A nanobody against the bacterial UPF0102 protein GEV06_00765

The starting design was a 124-residue nanobody that met its target, the UPF0102 protein GEV06_00765, mainly through its CDR3 loop. All structures and binding outcomes here are computed predictions, and none was measured in an assay.

Target sequence: MAADPRGTLGESGEILACRELVRHGYAILERRYRTRGGEIDIVAEHRRTIVFVEVKTRRTVSFGQPAEAVTWIKRRRLRAMARDYLSHRRLGDRACRFDVVTVLWPVGQRPTIEIIENAFEADAW

Starting nanobody: QVQLQESGGGLVQAGGSLKLSCTASGLEFSINGMGWFRQIARKKREFVASISPDGSTINYLDSVKGRFIISRDDAKNTLYLQMNSLKPEDTAVYYCAAGYVVRYGFREDQVDYWGQGTQVTVSS

Structure prediction before any mutation:
Amino acid sequence: MAADPRGTLGESGEILACRELVRHGYAILERRYRTRGGEIDIVAEHRRTIVFVEVKTRRTVSFGQPAEAVTWIKRRRLRAMARDYLSHRRLGDRACRFDVVTVLWPVGQRPTIEIIENAFEADAW
Amino acid sequence: QVQLQESGGGLVQAGGSLKLSCTASGLEFSINGMGWFRQIARKKREFVASISPDGSTINYLDSVKGRFIISRDDAKNTLYLQMNSLKPEDTAVYYCAAGYVVRYGFREDQVDYWGQGTQVTVSS
Repeated sequence: MAADPRGTLGESGEILACRELVRHGYAILERRYRTRGGEIDIVAEHRRTIVFVEVKTRRTVSFGQPAEAVTWIKRRRLRAMARDYLSHRRLGDRACRFDVVTVLWPVGQRPTIEIIENAFEADAW
Repeated sequence: QVQLQESGGGLVQAGGSLKLSCTASGLEFSINGMGWFRQIARKKREFVASISPDGSTINYLDSVKGRFIISRDDAKNTLYLQMNSLKPEDTAVYYCAAGYVVRYGFREDQVDYWGQGTQVTVSS
């Protein structure tokens, strides 16, 4: 079977992302960290770096909305939430980065999971 | 298919002890954080204890700290909860839980897999 039927009902892209991250030496610190400005999907630690992870689950390679406009708004919000997290957990002196995990999960096929390290470059911290 | 099966519940007098077990199948046990929740009749489930995959981070509900001991045996894919000095207030259905988050607590909405539950009843 190319895809686990439970993966669409019982397992989410976020669960698959967590599993893949742990297999690559990430320690999951928080999931669905909520702030007034939104929610961070996953916060992890990898080689002493605090990593903020966005999970993107898709059925196909997407060519949808203008990526730059959505990306910049989302990146700014994520950075604000990351600063909130670092302050809340007293981790403000730690190195941090933003990773993306893509879960490409075509109907009836096995998912493909990719970890993209440093997916967002620092603008103004 | 992930299954978590609890055992070891039952009736015990106040001050007594019970040891709960939870055997996992269909799960990469060694990479999951594990924990226990309990539900008093018609109330929300509450966190009881959690243990990280490598066993280095353990958290307890304040009211059970010092009385309950969580442990794991990765070779047997089994989670344990040793419950000592039991009180009537500990009467609840106890649930095994698995997930990928254990450092800063183990919220109910962060649990990925649940067991069926085992009843613990502490008589006065």

Numbering is sequential along each chain and follows no antibody scheme. In CDR3, Y100 lay against C18, R19 and V22 of a target helix, while D112 touched the target's I15 and formed a salt bridge with its R31. V101, R103 and Y104 covered target strand residues L29 to R31, with Y104 also reaching R89. R107 and Q110 hydrogen-bonded to the target backbone, and D109 paired with the target's R34. In CDR1, E28 paired with the target's R23 and I31 touched its V22.

Each design was built on the best one so far, called the reference, and compared with it. All mutations were in the nanobody.

Design 1 was G33A/Q110E/D112A. G33 in CDR1 had no lasting target contact, Q110 bonded to the backbone of target R31, and D112 touched I15 and paired with R31. Following these mutations, predicted binding was greatly enhanced, and this design became the reference. A33 made no steady contact, E110 added a hydrogen bond to R31 through its own backbone, and A112 kept I15 but gave up the salt bridge. The nanobody's V102 also gained a backbone-to-backbone bond with target I28. A closer fit along the strand may explain the gain, though no single mutation can be credited.

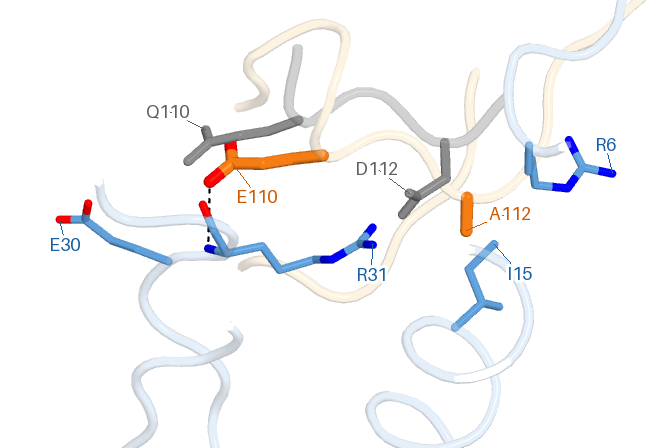
D112A and Q110E near target R6, I15, E30 and R31, with old side chains in gray, new ones in orange and target residues in blue. Only one of the repeated predictions is pictured each time, with dashes for its possible hydrogen bonds; some don't hold up in repeat predictions, and the text doesn't count them.

Design 2 was G99S, at a CDR3 glycine without steady target contact. With G99S installed, the nanobody was predicted to be a superior binder, and the mutation was kept. S99 had no steady contact either, but R107 gained a salt bridge to target E30, while the nanobody's E28 and D109 lost theirs to R23 and R34. Serine is less flexible than glycine and may have acted indirectly by settling the loop.

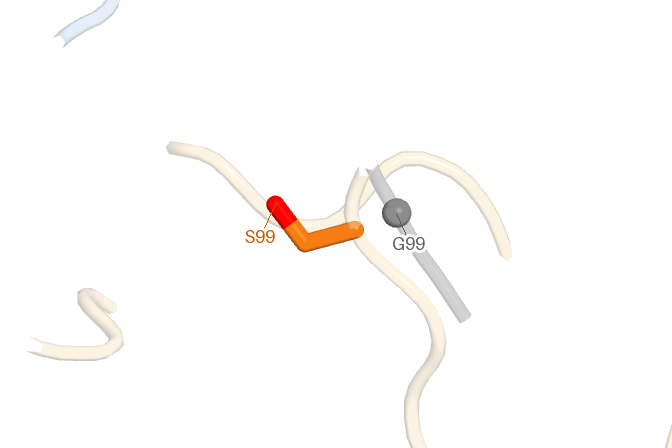
G99S, with no target residue near enough to be drawn.

Design 3 was Y100F/V101Y/A112N. Y100 lay on the target helix, V101 on target E30 and R31, and A112 on I15. Once these were made, the modelled grip was far looser than that of the reference. No reliable binding pose emerged. Tyrosine may be too bulky for the valine's place, but its effect cannot be separated from the other changes.

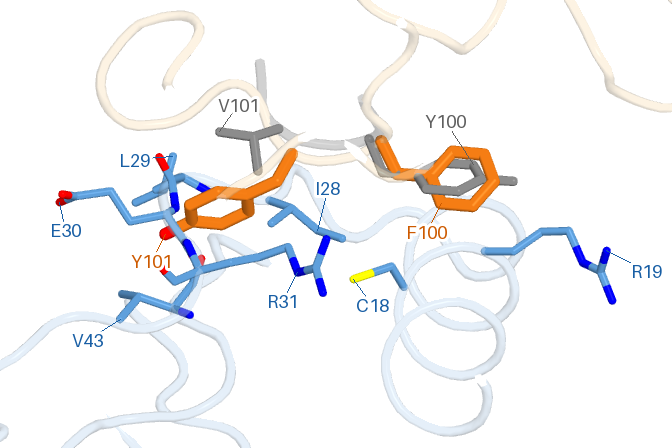
Y100F and V101Y overlaid on the reference pose, near target C18, R19, E30 and R31.

Design 4 was V101T/D109Q/A112N. V101 and A112 rested on the target's strand and helix respectively, while D109 only grazed target R31 and R32. Binding of this variant was expected to decrease sharply, and the nanobody could not be placed with confidence. Threonine and asparagine put polar groups where nonpolar side chains had packed, which may have been costly.

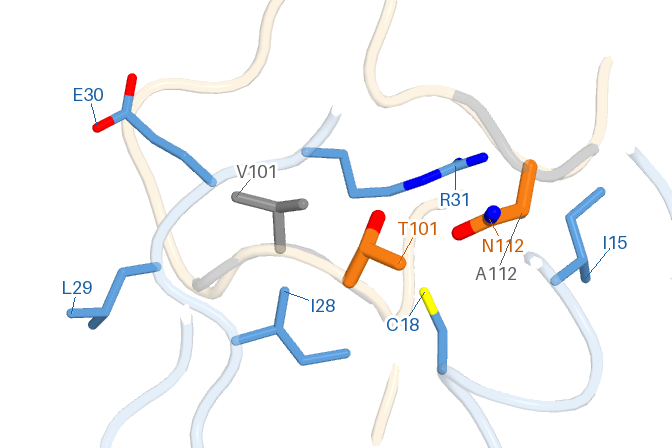
V101T and A112N overlaid on the reference pose, near target I15, E30 and R31.

Design 5 was Y100T/R103K/Y104S. Y100 covered the helix, R103 touched target L29 and by now paired with E45, and Y104 lay against L29, E30 and R89. Following these mutations, predicted binding was greatly reduced. The pose was uncertain, plausibly because two large aromatic surfaces were removed at once.

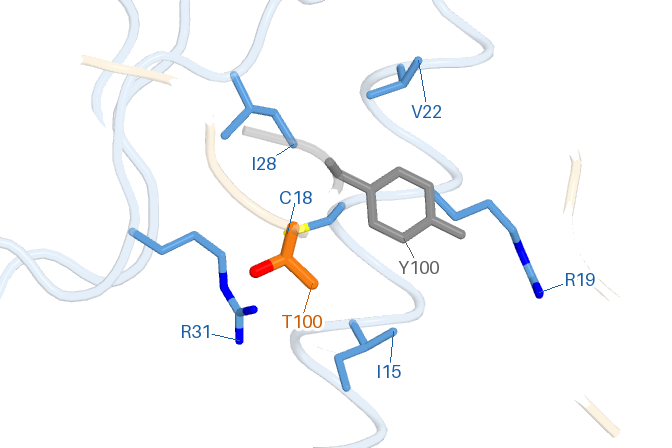
Y100T overlaid on the reference pose, near target C18, R19 and V22.

Design 6 was V101Y/Y104H/R107L. V101 and Y104 lay along the target strand, and R107 paired with target E30 and bonded to the backbone of R31. With these installed, the nanobody was predicted to be a far inferior binder, with no dependable pose. Leucine can make neither of the arginine's polar interactions, although the other mutations may share the blame.

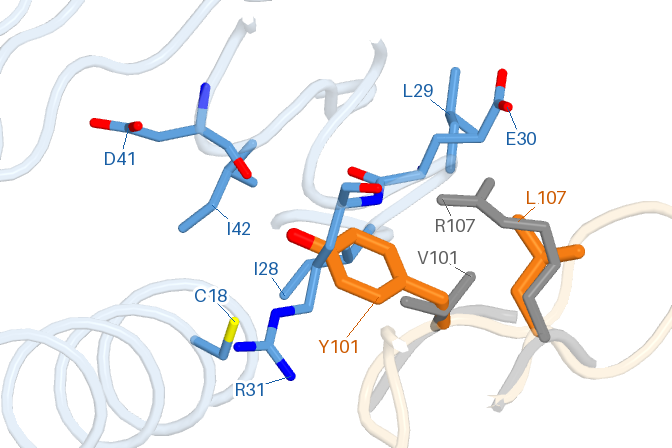
V101Y and R107L overlaid on the reference pose, near target L29, E30 and R31.

Design 7 was Y100A, at the tyrosine lying on target C18, R19 and V22. Once it was made, the computed grip was much looser than the reference's, and no clear pose remained. As a lone mutation, it suggested that the interface depends on the tyrosine side chain covering this helix.

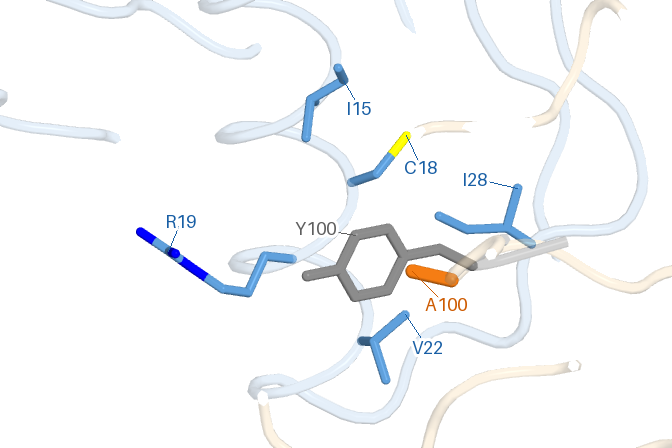
Y100A overlaid on the reference pose, near target C18, R19 and V22.

Design 8 was I31D, at the CDR1 isoleucine touching target V22. Binding of this variant was expected to increase, and it became the reference, retaining the mutations of designs 1 and 2. D31 still touched V22, so the contacts do not explain the gain. An acidic group might suit a helix bearing R19 and R23, but no new salt bridge appeared.

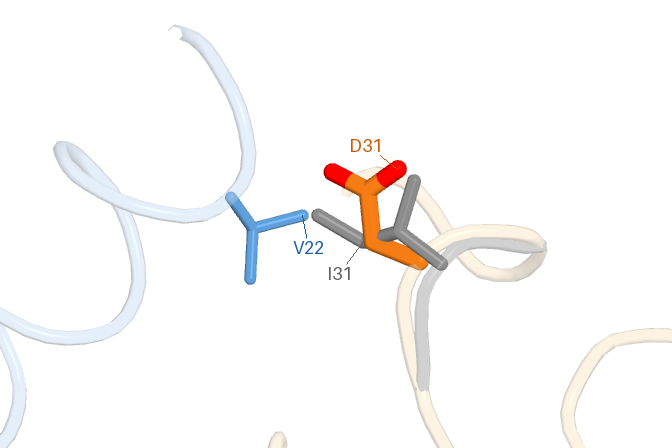
I31D beside target V22.

Design 9 was D31S/Y100E/R107N. D31 touched target V22, Y100 covered the helix, and R107 held target E30 and R31. Following these mutations, predicted binding fell steeply, and the nanobody's position was unresolved. Losing the aromatic ring could have been enough, and asparagine also lacks the charge to pair with E30.

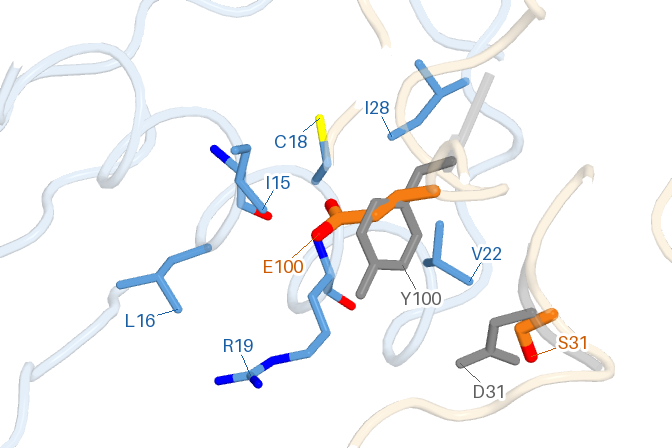
Y100E and D31S overlaid on the reference pose, near target C18, R19 and V22.

Design 10 was Y100I, again at the tyrosine on target C18, R19 and V22. With it installed, the nanobody was modelled as a much poorer binder and had no trustworthy pose. Hydrophobicity alone seemed insufficient, perhaps because a short, branched side chain cannot spread over the helix as a flat ring can.

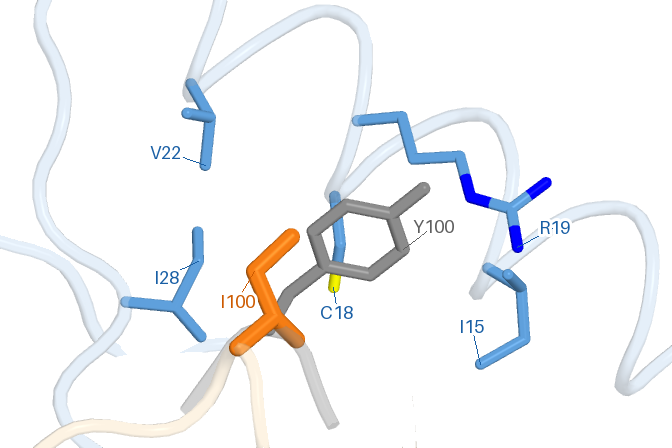
Y100I near target I15, C18, R19 and V22.

Design 11 was D31S/R103G/R107E. D31 touched target V22, while R103 and R107 paired with target E45 and E30 respectively. Once these were made, the predicted grip was far looser than the reference's, with no convincing placement. Both salt bridges became impossible, and a glutamate at 107 would probably repel E30.

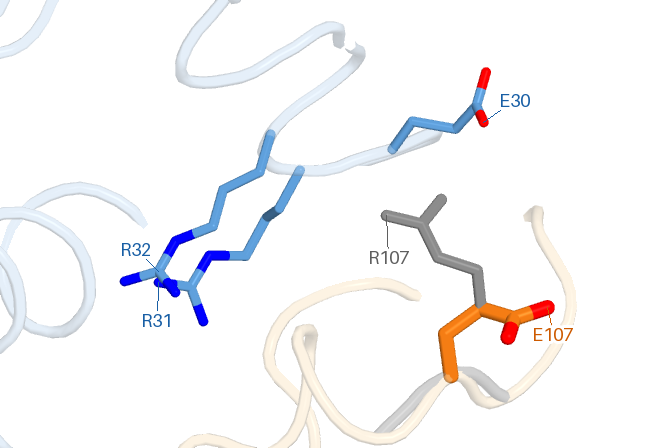
R107E overlaid on the reference pose, near target E30, R31 and R32.

Design 12 was Y100H, exchanging the ring on target C18, R19 and V22 for a different one. Binding of this variant was expected to decrease greatly. H100 still lay on C18 and R19 but lost V22, suggesting that the smaller, more polar ring covered too little of the patch.

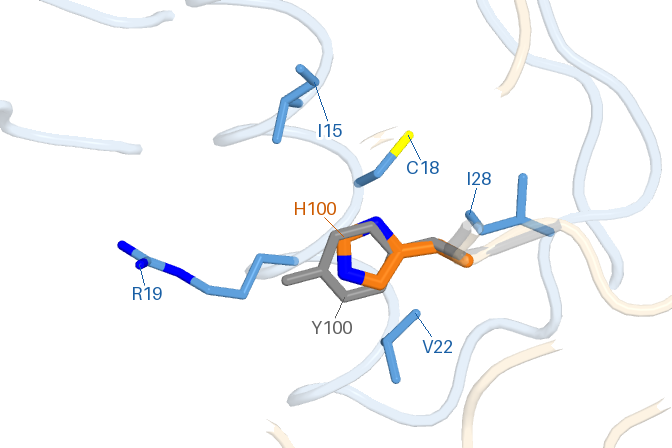
Y100H near target C18, R19 and V22.

Design 13 was E110Y. E110 packed against target R31 and hydrogen-bonded with it, but also sat near the like charge of E30. Following this mutation, predicted binding was greatly reduced, and no firm pose was found. Any relief of repulsion seemed to be outweighed, perhaps because the bulky ring disturbed the bonding to R31.

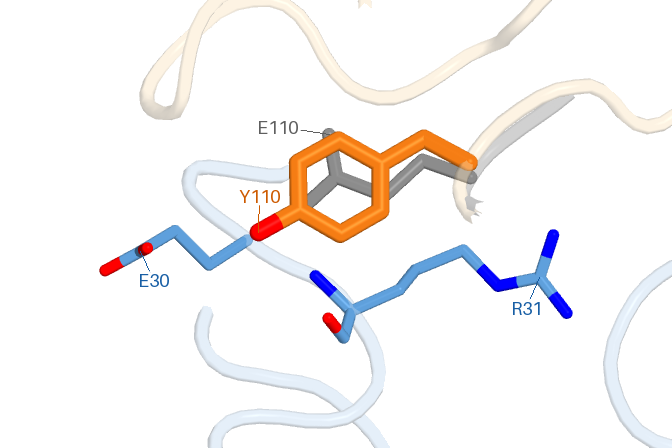
E110Y overlaid on the reference pose, near target E30 and R31.

Design 14 was Y100R, at the tyrosine spanning target C18, R19 and V22. With arginine installed, the nanobody was predicted to be a far weaker binder, and its placement was unreliable. Arginine is long but lacks an aromatic ring, and its positive charge would lie close to that of R19.

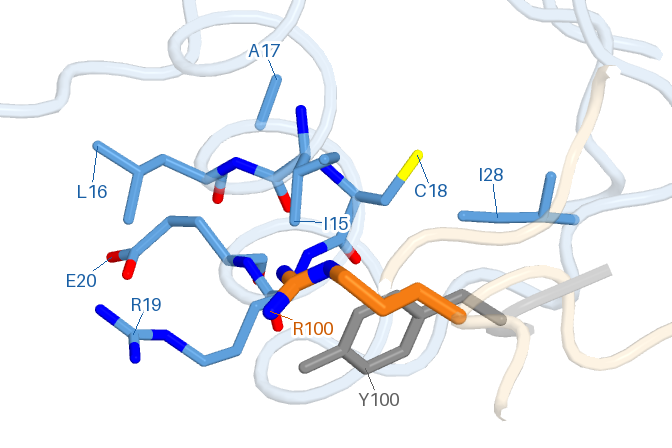
Y100R overlaid on the reference pose, near target I15, C18 and R19.

Design 15 was Y104W/D109E/Y113H. Y104 touched target L29, E30 and R89, D109 brushed R32, and Y113 rested on I15. Once these were made, the modelled grip was looser than the reference's. W104 kept L29 and R89 and gained a hydrogen bond to target Y85, but lost E30. E109 remained marginal, and H113 only skimmed I15. Poorer packing at either 104 or 113 could have outweighed the new bond.

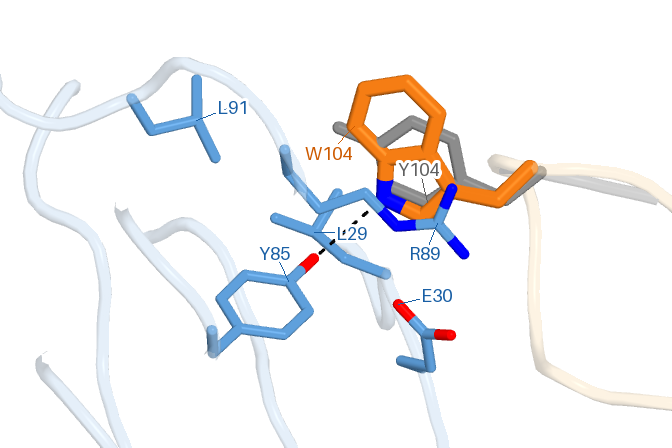
Y104W near target L29, E30, Y85 and R89.

Design 16 was D31L, at the aspartate touching target V22. Binding of this variant was expected to decrease sharply, and no well-defined pose emerged. Leucine might seem a natural partner for valine, but aspartate outperformed both it and isoleucine here. The contacts do not show why leucine lost a pose that isoleucine had supported.

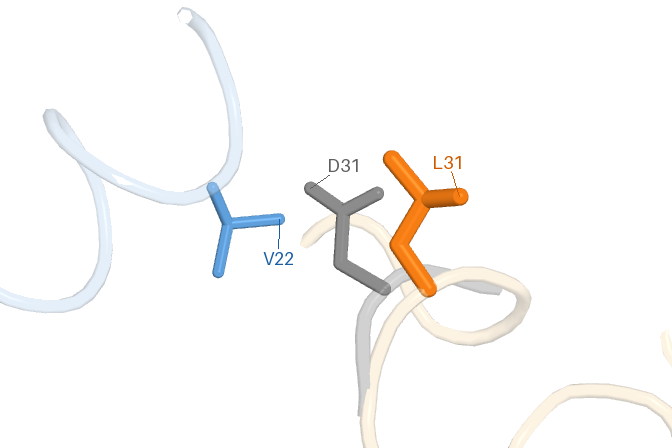
D31L overlaid on the reference pose, beside target V22.

Design 17 was R103K/Y104M/R107Y. R103 touched target L29 and paired with E45, Y104 lay on L29, E30 and R89, and R107 held E30 and R31. Following these mutations, predicted binding was greatly reduced, and the pose shifted. K103 kept L29 without the salt bridge, while M104 and Y107 made no lasting contact. The nanobody's V102 picked up target A27, but E110 lost its backbone bond to R31. These side chains probably helped hold the loop in place together.

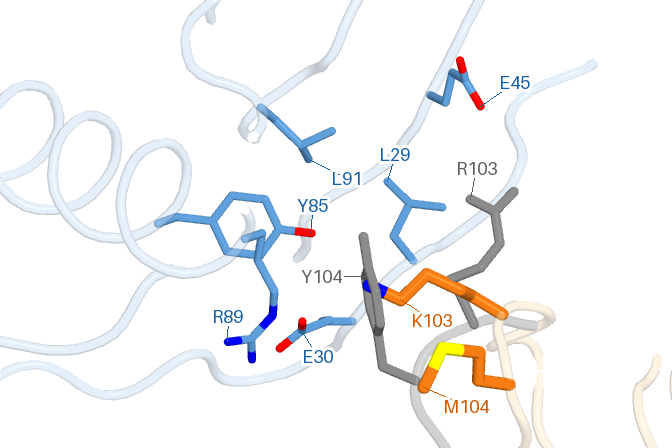
R103K and Y104M near target L29, E30, E45 and R89.

The best design overall was design 8, carrying I31D/G33A/G99S/Q110E/D112A. It was predicted to bind far better than the starting nanobody and had a confidently modelled interface.

Final nanobody: QVQLQESGGGLVQAGGSLKLSCTASGLEFSDNAMGWFRQIARKKREFVASISPDGSTINYLDSVKGRFIISRDDAKNTLYLQMNSLKPEDTAVYYCAASYVVRYGFREDEVAYWGQGTQVTVSS

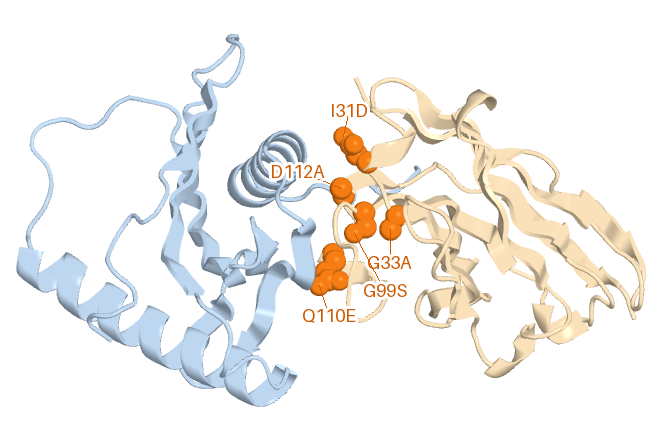
The final complex, with the target in pale blue, the nanobody in pale orange and side chains that differ from the start as orange spheres.

The predictions favored a binder that covers the target's helix and bonds along the neighboring strand. The clearest preference was for tyrosine at nanobody position 100, over target C18, R19 and V22. Alanine, isoleucine, histidine and arginine each did far worse there, while phenylalanine was never tried alone. Around it, the best design placed D31 on target V22, A112 and Y113 on I15, and framework W114 on P5. Aspartate was preferred to aliphatic residues at 31, and serine to glycine at 99, just off the interface.

Along the strand, the favored arrangement had a compact V101 on target E30 and R31, the V102 backbone bonded to I28, and E110 bonded to R31. Arginines at 103 and 107 met the target's acidic E45 and E30, and Y104 spanned L29, E30 and R89. Support for the side chains at 101, 103, 104, 107 and 112 came only from combined mutations and is less certain. The predictions argued against replacing Y100, putting leucine at 31 or tyrosine at 110, and, more tentatively, giving up the arginines' salt bridges.